# Mutating an antibody Fv against a FeoA family protein

The starting design is an antibody Fv whose loops sit against a FeoA family protein.

Target sequence: MAMEAVMGGVVAKPQAQAPATVSGALPLAMLGEDEVATVCRVKGSSELRKHLSDLGLVEGAQVKVISRVDGDVIVNVKGARLALNRAMSSHVMVSL

Starting design: VH: QVQLQESGPGLVKPSETLSLTCSVSGGSIGNQEWTWIRQPPGKGLEWVGYIALRGRTDYNPSLKSRITISVAPSKNHFSLELTSMTAADTAVYYCARANYEIFFSLTYWGQGTLVTVSS VL: DIVMTQSPVSLPVTPGEPASISCNSSQSLYYDFADPSLDWYLQKPGQSPKLMIYLMSDLDFGVPDRFSGSGSGTDFTLKISRVEAEDVGVYYCMQSLQIPYTFGPGTRVDIK

In silico complex, binder last:
């Protein structure tokens, strides 16, 4: 089986951030039209995370971008269409 | 660590097309935001635009009709073409990349390359 | 476009003293419970810009804790609690809430 190569492996302290640790993850704001991805993390305050969770944007959820303008998106999540501005869509990290 | 390096001509004649390339080393040109910024001598910074892998772009509307940003993943490069150059386009041109963990903030910058438009 | 302004244009400082730089946006950068998409960059003489602060108040990797950022609505501040010689350069704020991303005009910090 393939051997995993690990870059450092040390979690950075709060004062300094380590490089991004989730390979291939990107903000939902950066997905193009018709792209499908899986939510891997939701960032931000507890209020924002709760808001996005209530909309169905939780870890493991599939999301499809229906349309996109400058990071504002209309997406399909669990059969519902949602409009998210760039600020909200940038807090949803997805993997392809 | 990721490093970015701009290359291209330092001198461009008026009305000609500028072509710049940003070479990426220490990492691959993956699903990231690959950005061009420019700075006229002695002046502030201006965002030119970016490309994401798979070809999606957003351009500064002030330059949109003259810009093409492209990516060559097999060569680990991305490029800027800016047509109809004038003296107002004289600037240091930087390539940069966002770290998506900190949103669209530009954590990696090239050293910059001066492009002079000489009449 | 969101217009960013900065004051002062030039800020001479004495080593060891505090410094404060202001940045204003033409519209609110607070949206949807999210921290503002407001960055601070330092361009030292002869160098490329370097990210210092993102999301208004979070320090980038390796940035000393004498730097801090704060703000409300449309008004943002970068502070240096004790200026050091390596802090000289031009400080730019930038918003990434909307395309196009826009920078402030810069504040030049010099040691006097």
């Amino acid at each position: 089986m393939a051997m995993e190569a690990v870059m450092g492996g040390v979690v950075a302290k709060p004062q300094a951030q380590a490089p991004a640790t989730v390979s291939g993850a990107l903000p939902l704001a950066m997905l193009g039209e018709d792209e499908v991805a899986t939510v891997c993390r939701v960032k931000g305050s507890s209020e924002l995370r709760k808001h996005l969770s209530d909309l169905g944007l939780v870890e493991g959820a599939q999301v499809k971008v229906i349309s996109r303008v400058d990071g504002d998106v209309i997406v399909n999540v669990k059969g519902a269409r949602l409009a998210l501005n760039r600020a909200m869509s940038s807090h949803v990290m997805v993997s392809l | 660590q990721v490093q970015l390096q701009e290359s291209g001509p330092g001198l461009v004649k008026p009305s000609e097309t500028l072509s710049l390339t940003c070479s990426v080393s220490g990492g691959s040109i993956g699903n990231q935001e690959w950005t061009w910024i420019r700075q006229p001598p002695g002046k502030g910074l201006e965002w030119v635009g970016y490309i994401a892998l798979r070809g999606r772009t957003d351009y500064n509307p002030s330059l949109k009709s003259r810009i093409t940003i492209s990516v060559a993943p097999s060569k680990n490069h991305f490029s800027l073409e800016l047509t109809s150059m004038t003296a107002a386009d004289t600037a240091v041109y930087y390539c940069a990349r966002a770290n998506y963990e900190i949103f669209f903030s530009l954590t990696y910058w090239g050293q910059g390359t001066l492009v002079t438009v000489s009449s | 476009d969101i217009v960013m302004t900065q004051s002062p244009v030039s800020l001479p400082v004495t080593p060891g003293e505090p410094a404060s730089i202001s940045c204003n946006s033409s519209q609110s950068l607070y949206y949807d419970f999210a921290d503002p998409s407001l960055d601070w960059y330092l361009q030292k003489p002869g160098q490329s810009p370097k990210l210092m602060i993102y999301l208004m108040s979070d320090l980038d990797f390796g940035v000393p804790d004498r730097f801090s950022g704060s703000g409300s609505g449309t008004d943002f501040t970068l502070k240096i609690s004790r200026v050091e010689a390596e802090d000289v350069g031009v400080y730019y704020c930038m918003q990434s809430l909307q395309i196009p991303y826009t920078f402030g005009p810069g504040t030049r910090v010099d040691i006097k």

All structures and binding outcomes here are computed, not measured. Binder residues carry H: (heavy) or L: (light), target residues have no prefix, and numbering is sequential along each chain.

All three heavy-chain CDRs gather around Met30, with nearby salt bridges to Glu35, Arg41 and Arg68. The light chain meets Asp70 and two helical patches, around Glu47 and Arg86. This design is the first running best.

## Trial 1: H:R56L, L:I99T and L:Y101D

Problem: H:Arg56 in CDR-H2 hydrogen-bonds to the Met30 backbone and lies against Arg68, another positive residue. In CDR-L3, L:Ile99 touches Asp70 and L:Tyr101 hydrogen-bonds to Arg86. What do leucine, threonine and aspartate do here?

Solution: The variant is a better predicted binder and becomes the running best. In a shifted pose, H:Leu56 rests on Met30 and Arg68, L:Thr99 hydrogen-bonds to the Asp70 backbone, and L:Asp101 forms a salt bridge with Arg86. Better charge matching may help, though no mutation is tested alone.

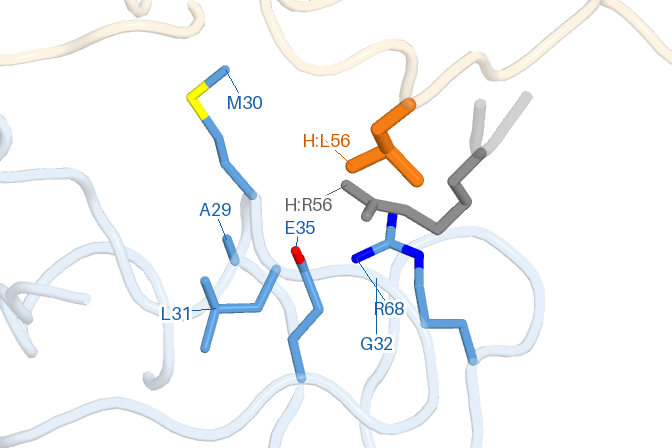
H:R56L near Met30 and Arg68, with the old side chain gray, the new orange and target residues blue. Only one of the repeated predictions is pictured each time, with dashes for its possible hydrogen bonds; some don't hold up in repeat predictions, and the text doesn't count them.

## Trial 2: L:F33H

Problem: L:Phe33 in CDR-L1 lies against Glu47 and Leu48. How does histidine compare?

Solution: It gives a poorer predicted binder. Histidine keeps both neighbours, but the pose shifts and L:Thr99 loses a backbone hydrogen bond with Asp70. A more polar ring may suit Leu48 less well.

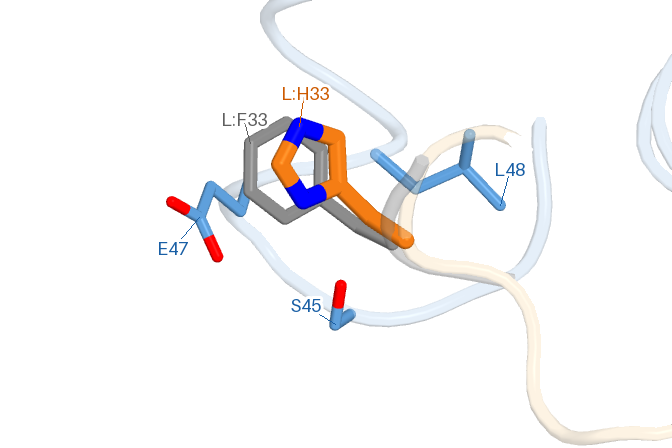
L:F33H beside Ser45, Glu47 and Leu48.

## Trial 3: H:G27I and L:L97P

Problem: H:Gly27 in CDR-H1 has no lasting target contact, while L:Leu97 in CDR-L3 touches Asn85 and Ala87. What follows from isoleucine and proline?

Solution: This design is expected to be a weaker binder. L:Pro97 only grazes Arg86 and Ala87, and L:Thr99 loses a backbone bond with Asp70. Proline may distort the loop, although either mutation could be responsible.

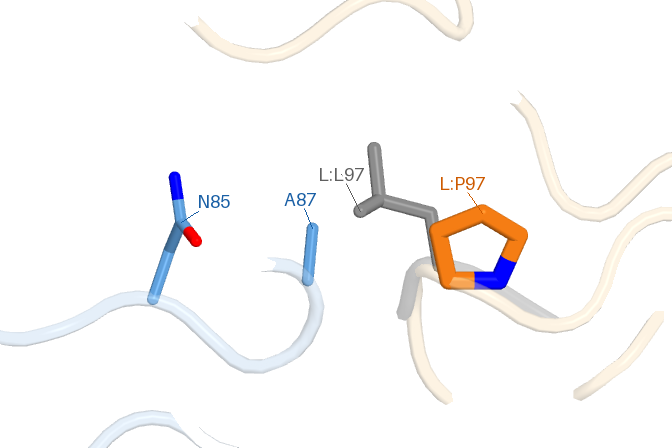
L:L97P beside Asn85 and Ala87.

## Trial 4: H:E101Q

Problem: H:Glu101 in CDR-H3 forms salt bridges with Arg41 and Lys43. What happens with neutral glutamine?

Solution: A poorer predicted binder results. Both bridges disappear, and glutamine touches Ala16 instead. Since the two side chains are similar in size, charge is probably what matters.

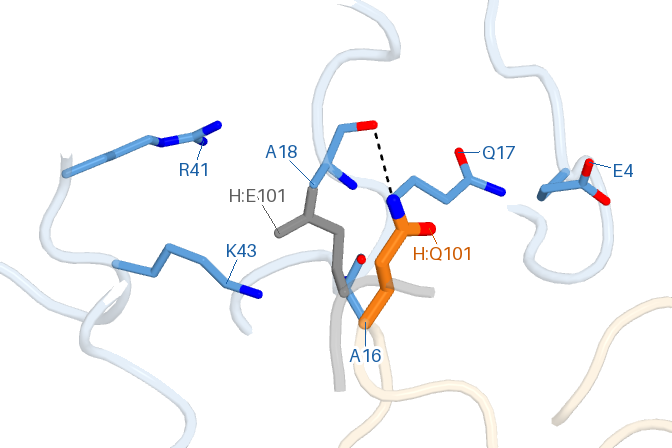
H:E101Q with Ala16, Arg41 and Lys43.

## Trial 5: H:F104I and L:F33G

Problem: H:Phe104 in CDR-H3 contacts Ala29, Arg86 and Ser90, and L:Phe33 contacts Glu47 and Leu48. How do isoleucine and glycine fare?

Solution: The variant is expected to be a weaker binder. H:Ile104 touches Pro27 and Ser90, the L:Gly33 backbone bonds to Ser45, and H:Glu101 loses both salt bridges as the pose moves. One or both rings may help position the Fv.

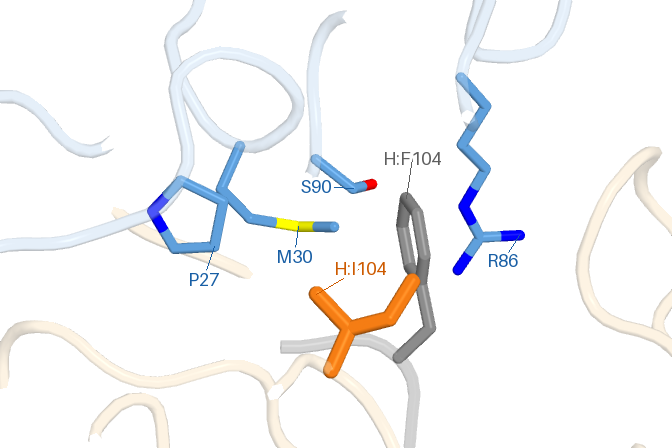
H:F104I near Pro27 and Ser90, with the old binder laid onto the new pose.

## Trial 6: H:D58H and L:L97N

Problem: H:Asp58 in CDR-H2 brushes Asp70 and Gly71, and L:Leu97 rests on Asn85 and Ala87. What do histidine and asparagine bring?

Solution: They make a far poorer predicted binder. No reliable pose emerges, so contacts cannot explain the drop or assign it to either mutation.

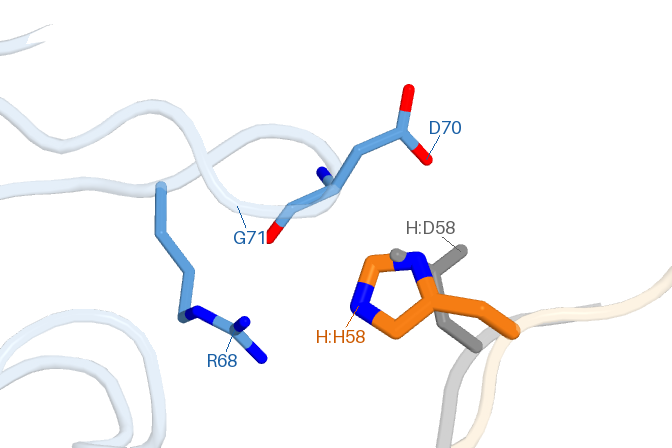
H:D58H near Arg68, Asp70 and Gly71.

## Trial 7: H:D58S

Problem: What if only H:Asp58, with its faint contacts to Asp70 and Gly71, changes to serine?

Solution: The result is expected to be a weaker binder. Serine hydrogen-bonds to Asp70, while L:Thr99 trades its backbone-to-backbone bond with that residue for another hydrogen bond. The backbone pairing may be worth more than its replacements.

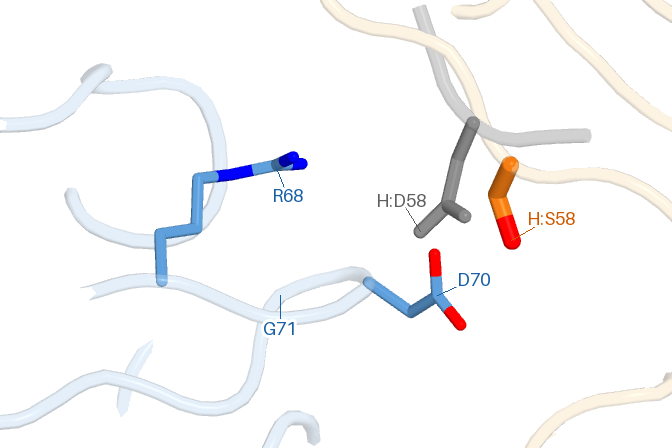
H:D58S near Arg68, Asp70 and Gly71.

## Trial 8: L:D58W

Problem: L:Asp58 in CDR-L2 makes no consistent target contact. What effect does tryptophan have?

Solution: The design is a poorer predicted binder. The pose shifts, but tryptophan finds no steady partner either, leaving the result unexplained.

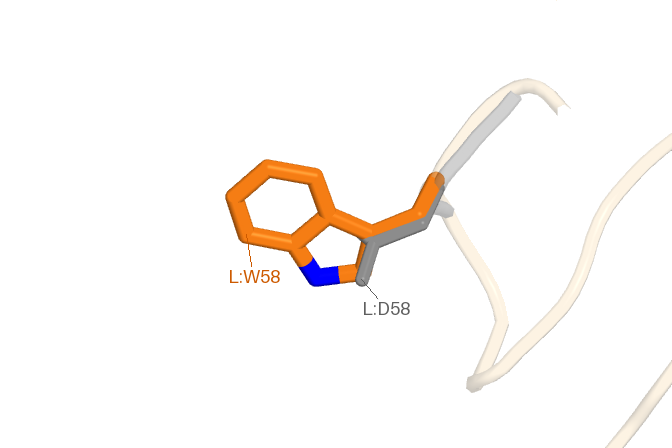
L:D58W, with the old binder laid onto the new pose and no target residue close enough to draw.

## Trial 9: L:D32G

Problem: L:Asp32 in CDR-L1 only skims His51 and Met88. How does glycine fare?

Solution: This variant is expected to be a much weaker binder, and it cannot be placed confidently on the target. Glycine may loosen the loop, but the contacts offer no explanation.

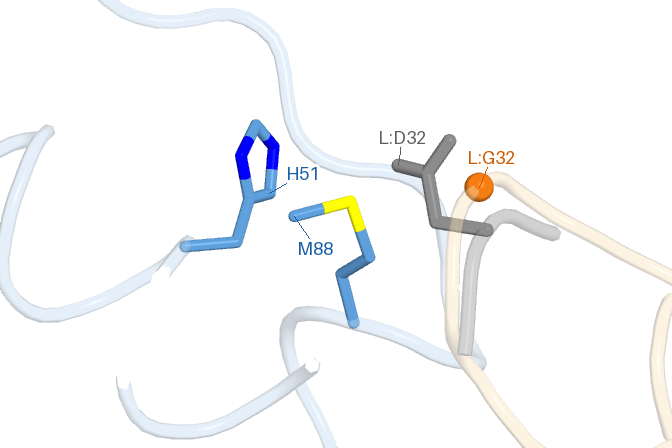
L:D32G near His51 and Met88.

## Trial 10: H:Y100K, H:E101Y and H:T107D

Problem: In CDR-H3, H:Tyr100 currently touches Pro19, H:Glu101 pairs with Arg41 and Lys43, and H:Thr107 has no regular target partner. What comes of lysine, tyrosine and aspartate?

Solution: A far poorer predicted binder emerges, without a dependable pose. Removing an acid and adding a base near Arg41 and Lys43 is a plausible cause, though the three effects cannot be separated.

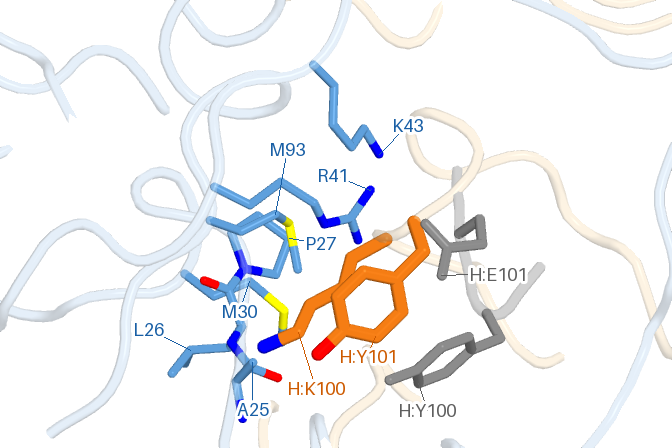
H:Y100K and H:E101Y near Pro27, Arg41 and Lys43, with the variant laid onto the earlier pose.

## Trial 11: H:E101N, H:I102F and L:F61L

Problem: H:Glu101 bridges Arg41 and Lys43, whereas neighbouring H:Ile102 and CDR-L2's L:Phe61 lack steady target contacts. How do asparagine, phenylalanine and leucine compare?

Solution: Together they give a poorer predicted binder. H:Asn101 makes just a backbone hydrogen bond to Lys43, H:Phe102 grazes Ser90, and L:Leu61 meets Gly8 and Val11. The lost salt bridges probably contribute, as in trial 4.

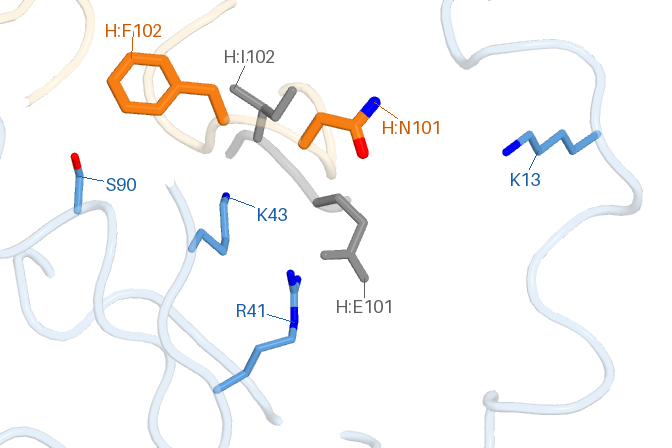
H:E101N and H:I102F with Arg41, Lys43 and Ser90.

## Trial 12: L:S37L

Problem: L:Ser37 in CDR-L1 scarcely reaches Ala87. What does leucine change?

Solution: The design is expected to be a stronger binder and becomes the running best. Leucine settles against Arg86 and Ala87, and the shifted pose brings H:Tyr50 back onto Met30. The larger nonpolar side chain likely fills space beside the helix.

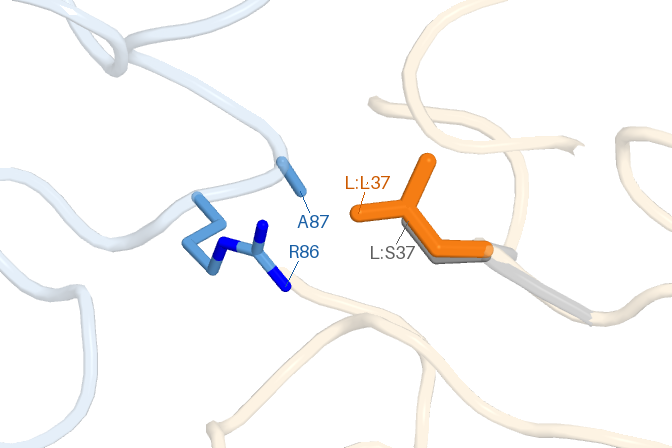
L:S37L beside Arg86 and Ala87, with the old binder laid onto the new pose.

## Trial 13: H:Y50Q

Problem: H:Tyr50 in CDR-H2 leans on Met30 and hydrogen-bonds to Arg68. What happens with glutamine?

Solution: Predicted binding is about the same, so the running best keeps tyrosine. Glutamine hardly reaches Met30 and Arg86, but H:Asp58 gains a salt bridge with Arg68 and H:Tyr100 meets Leu26, perhaps compensating.

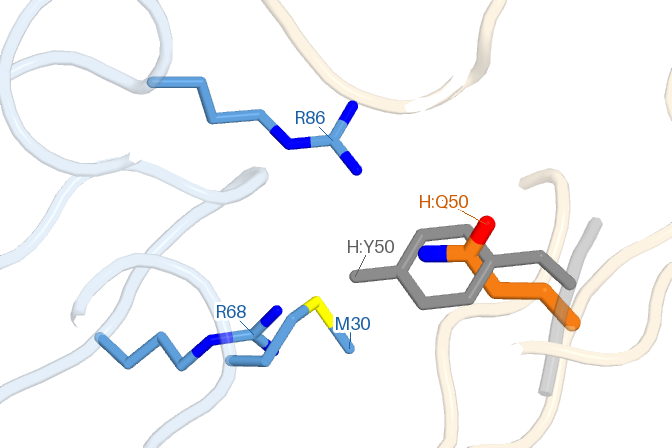
H:Y50Q with Met30, Arg68 and Arg86.

## Trial 14: L:Q98K

Problem: L:Gln98 in CDR-L3 lightly touches Asp70. How does lysine compare?

Solution: It yields a better predicted binder, the new running best. Lysine lies against Asp70 and forms a salt bridge with Asp72, so its positive charge appears to complement this acidic patch.

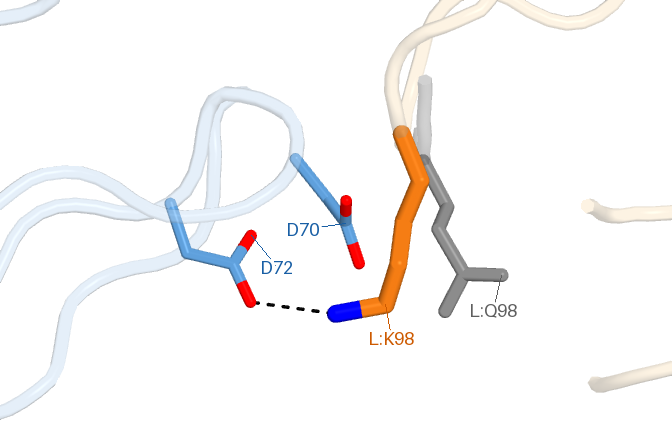
L:Q98K beside Asp70 and Asp72.

## Trial 15: H:Y59L, H:F104E and L:K98R

Problem: H:Tyr59 in CDR-H2 has no persistent target contact, H:Phe104 touches Ala29, Arg86 and Ser90, and L:Lys98 pairs with Asp72. What do leucine, glutamate and arginine do?

Solution: The combination is expected to be a weaker binder. L:Arg98 bridges Asp70 and Asp72, and H:Glu104 touches Met30 and bonds to Ser90, but L:Thr99 loses hydrogen bonds to the Asp70 and Gly71 backbones. Losing those bonds and the ring at H:104 may outweigh the gains.

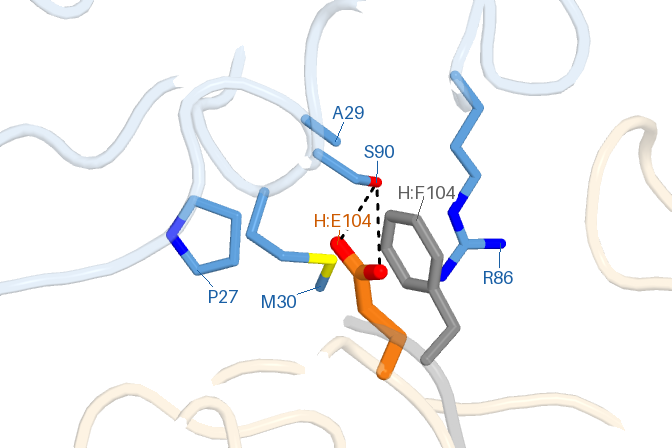
H:F104E near Met30, Arg86 and Ser90, with the old binder laid onto the new pose.

## Trial 16: L:Y31T and L:D32K

Problem: In CDR-L1, L:Tyr31 rests on Asn85 and L:Asp32 now brushes Leu48. What follows from threonine and lysine?

Solution: The pair makes a better predicted binder and is carried forward. L:Thr31 hydrogen-bonds to Asn85 and touches Ala87 and Met88, while the L:Phe33 backbone gains a bond to Ser45. L:Lys32 only skims Leu48. A closer fit or the charge reversal could be responsible.

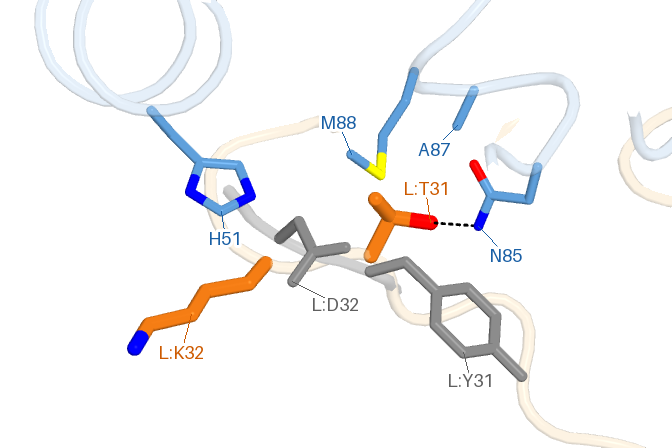
L:Y31T and L:D32K with His51, Asn85, Ala87 and Met88.

## The final design

The overall best carries H:R56L, L:Y31T, L:D32K, L:S37L, L:Q98K, L:I99T and L:Y101D. It is a far better predicted binder than the start, with a confidently modelled interface.

Final sequence: VH: QVQLQESGPGLVKPSETLSLTCSVSGGSIGNQEWTWIRQPPGKGLEWVGYIALRGLTDYNPSLKSRITISVAPSKNHFSLELTSMTAADTAVYYCARANYEIFFSLTYWGQGTLVTVSS VL: DIVMTQSPVSLPVTPGEPASISCNSSQSLYTKFADPLLDWYLQKPGQSPKLMIYLMSDLDFGVPDRFSGSGSGTDFTLKISRVEAEDVGVYYCMQSLKTPDTFGPGTRVDIK

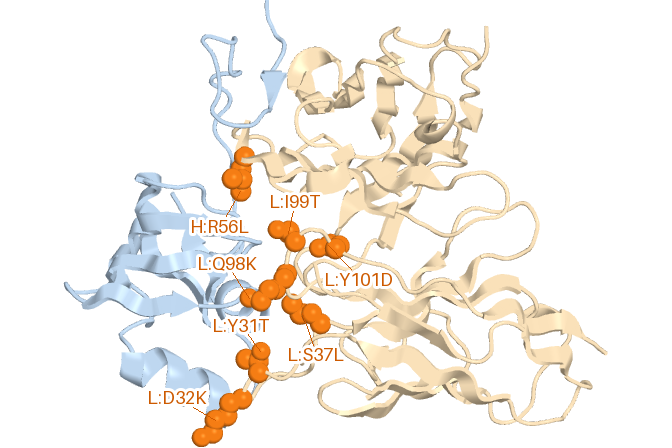
The final complex, with the target pale blue, the binder pale orange and side chains that differ from the start as orange spheres.

## What this target wants

The predictions favor matched charges, most clearly H:Glu101 against Arg41 and Lys43, and L:Lys98 against Asp72. L:Asp101 at Arg86 and uncharged H:Leu56 beside Met30 and Arg68 fit this pattern, though they enter as part of a group.

They also favor nonpolar packing on the helices: L:Leu37 at Arg86 and Ala87, L:Phe33 at Leu48, and probably H:Phe104 at Arg86 and Ser90. H:Tyr100 and H:Phe103 add aromatic contacts around Pro27 and His91. Small polar L:Thr31 and L:Thr99 supply hydrogen bonds to Asn85 and the Asp70 backbone, although neither is tested alone.

The predictions argue against neutralizing H:Glu101, placing glycine at L:32 or disturbing the backbone pairing with Asp70. Residues with little direct contact, such as H:Asp58 and L:Asp58, are not automatically free to change.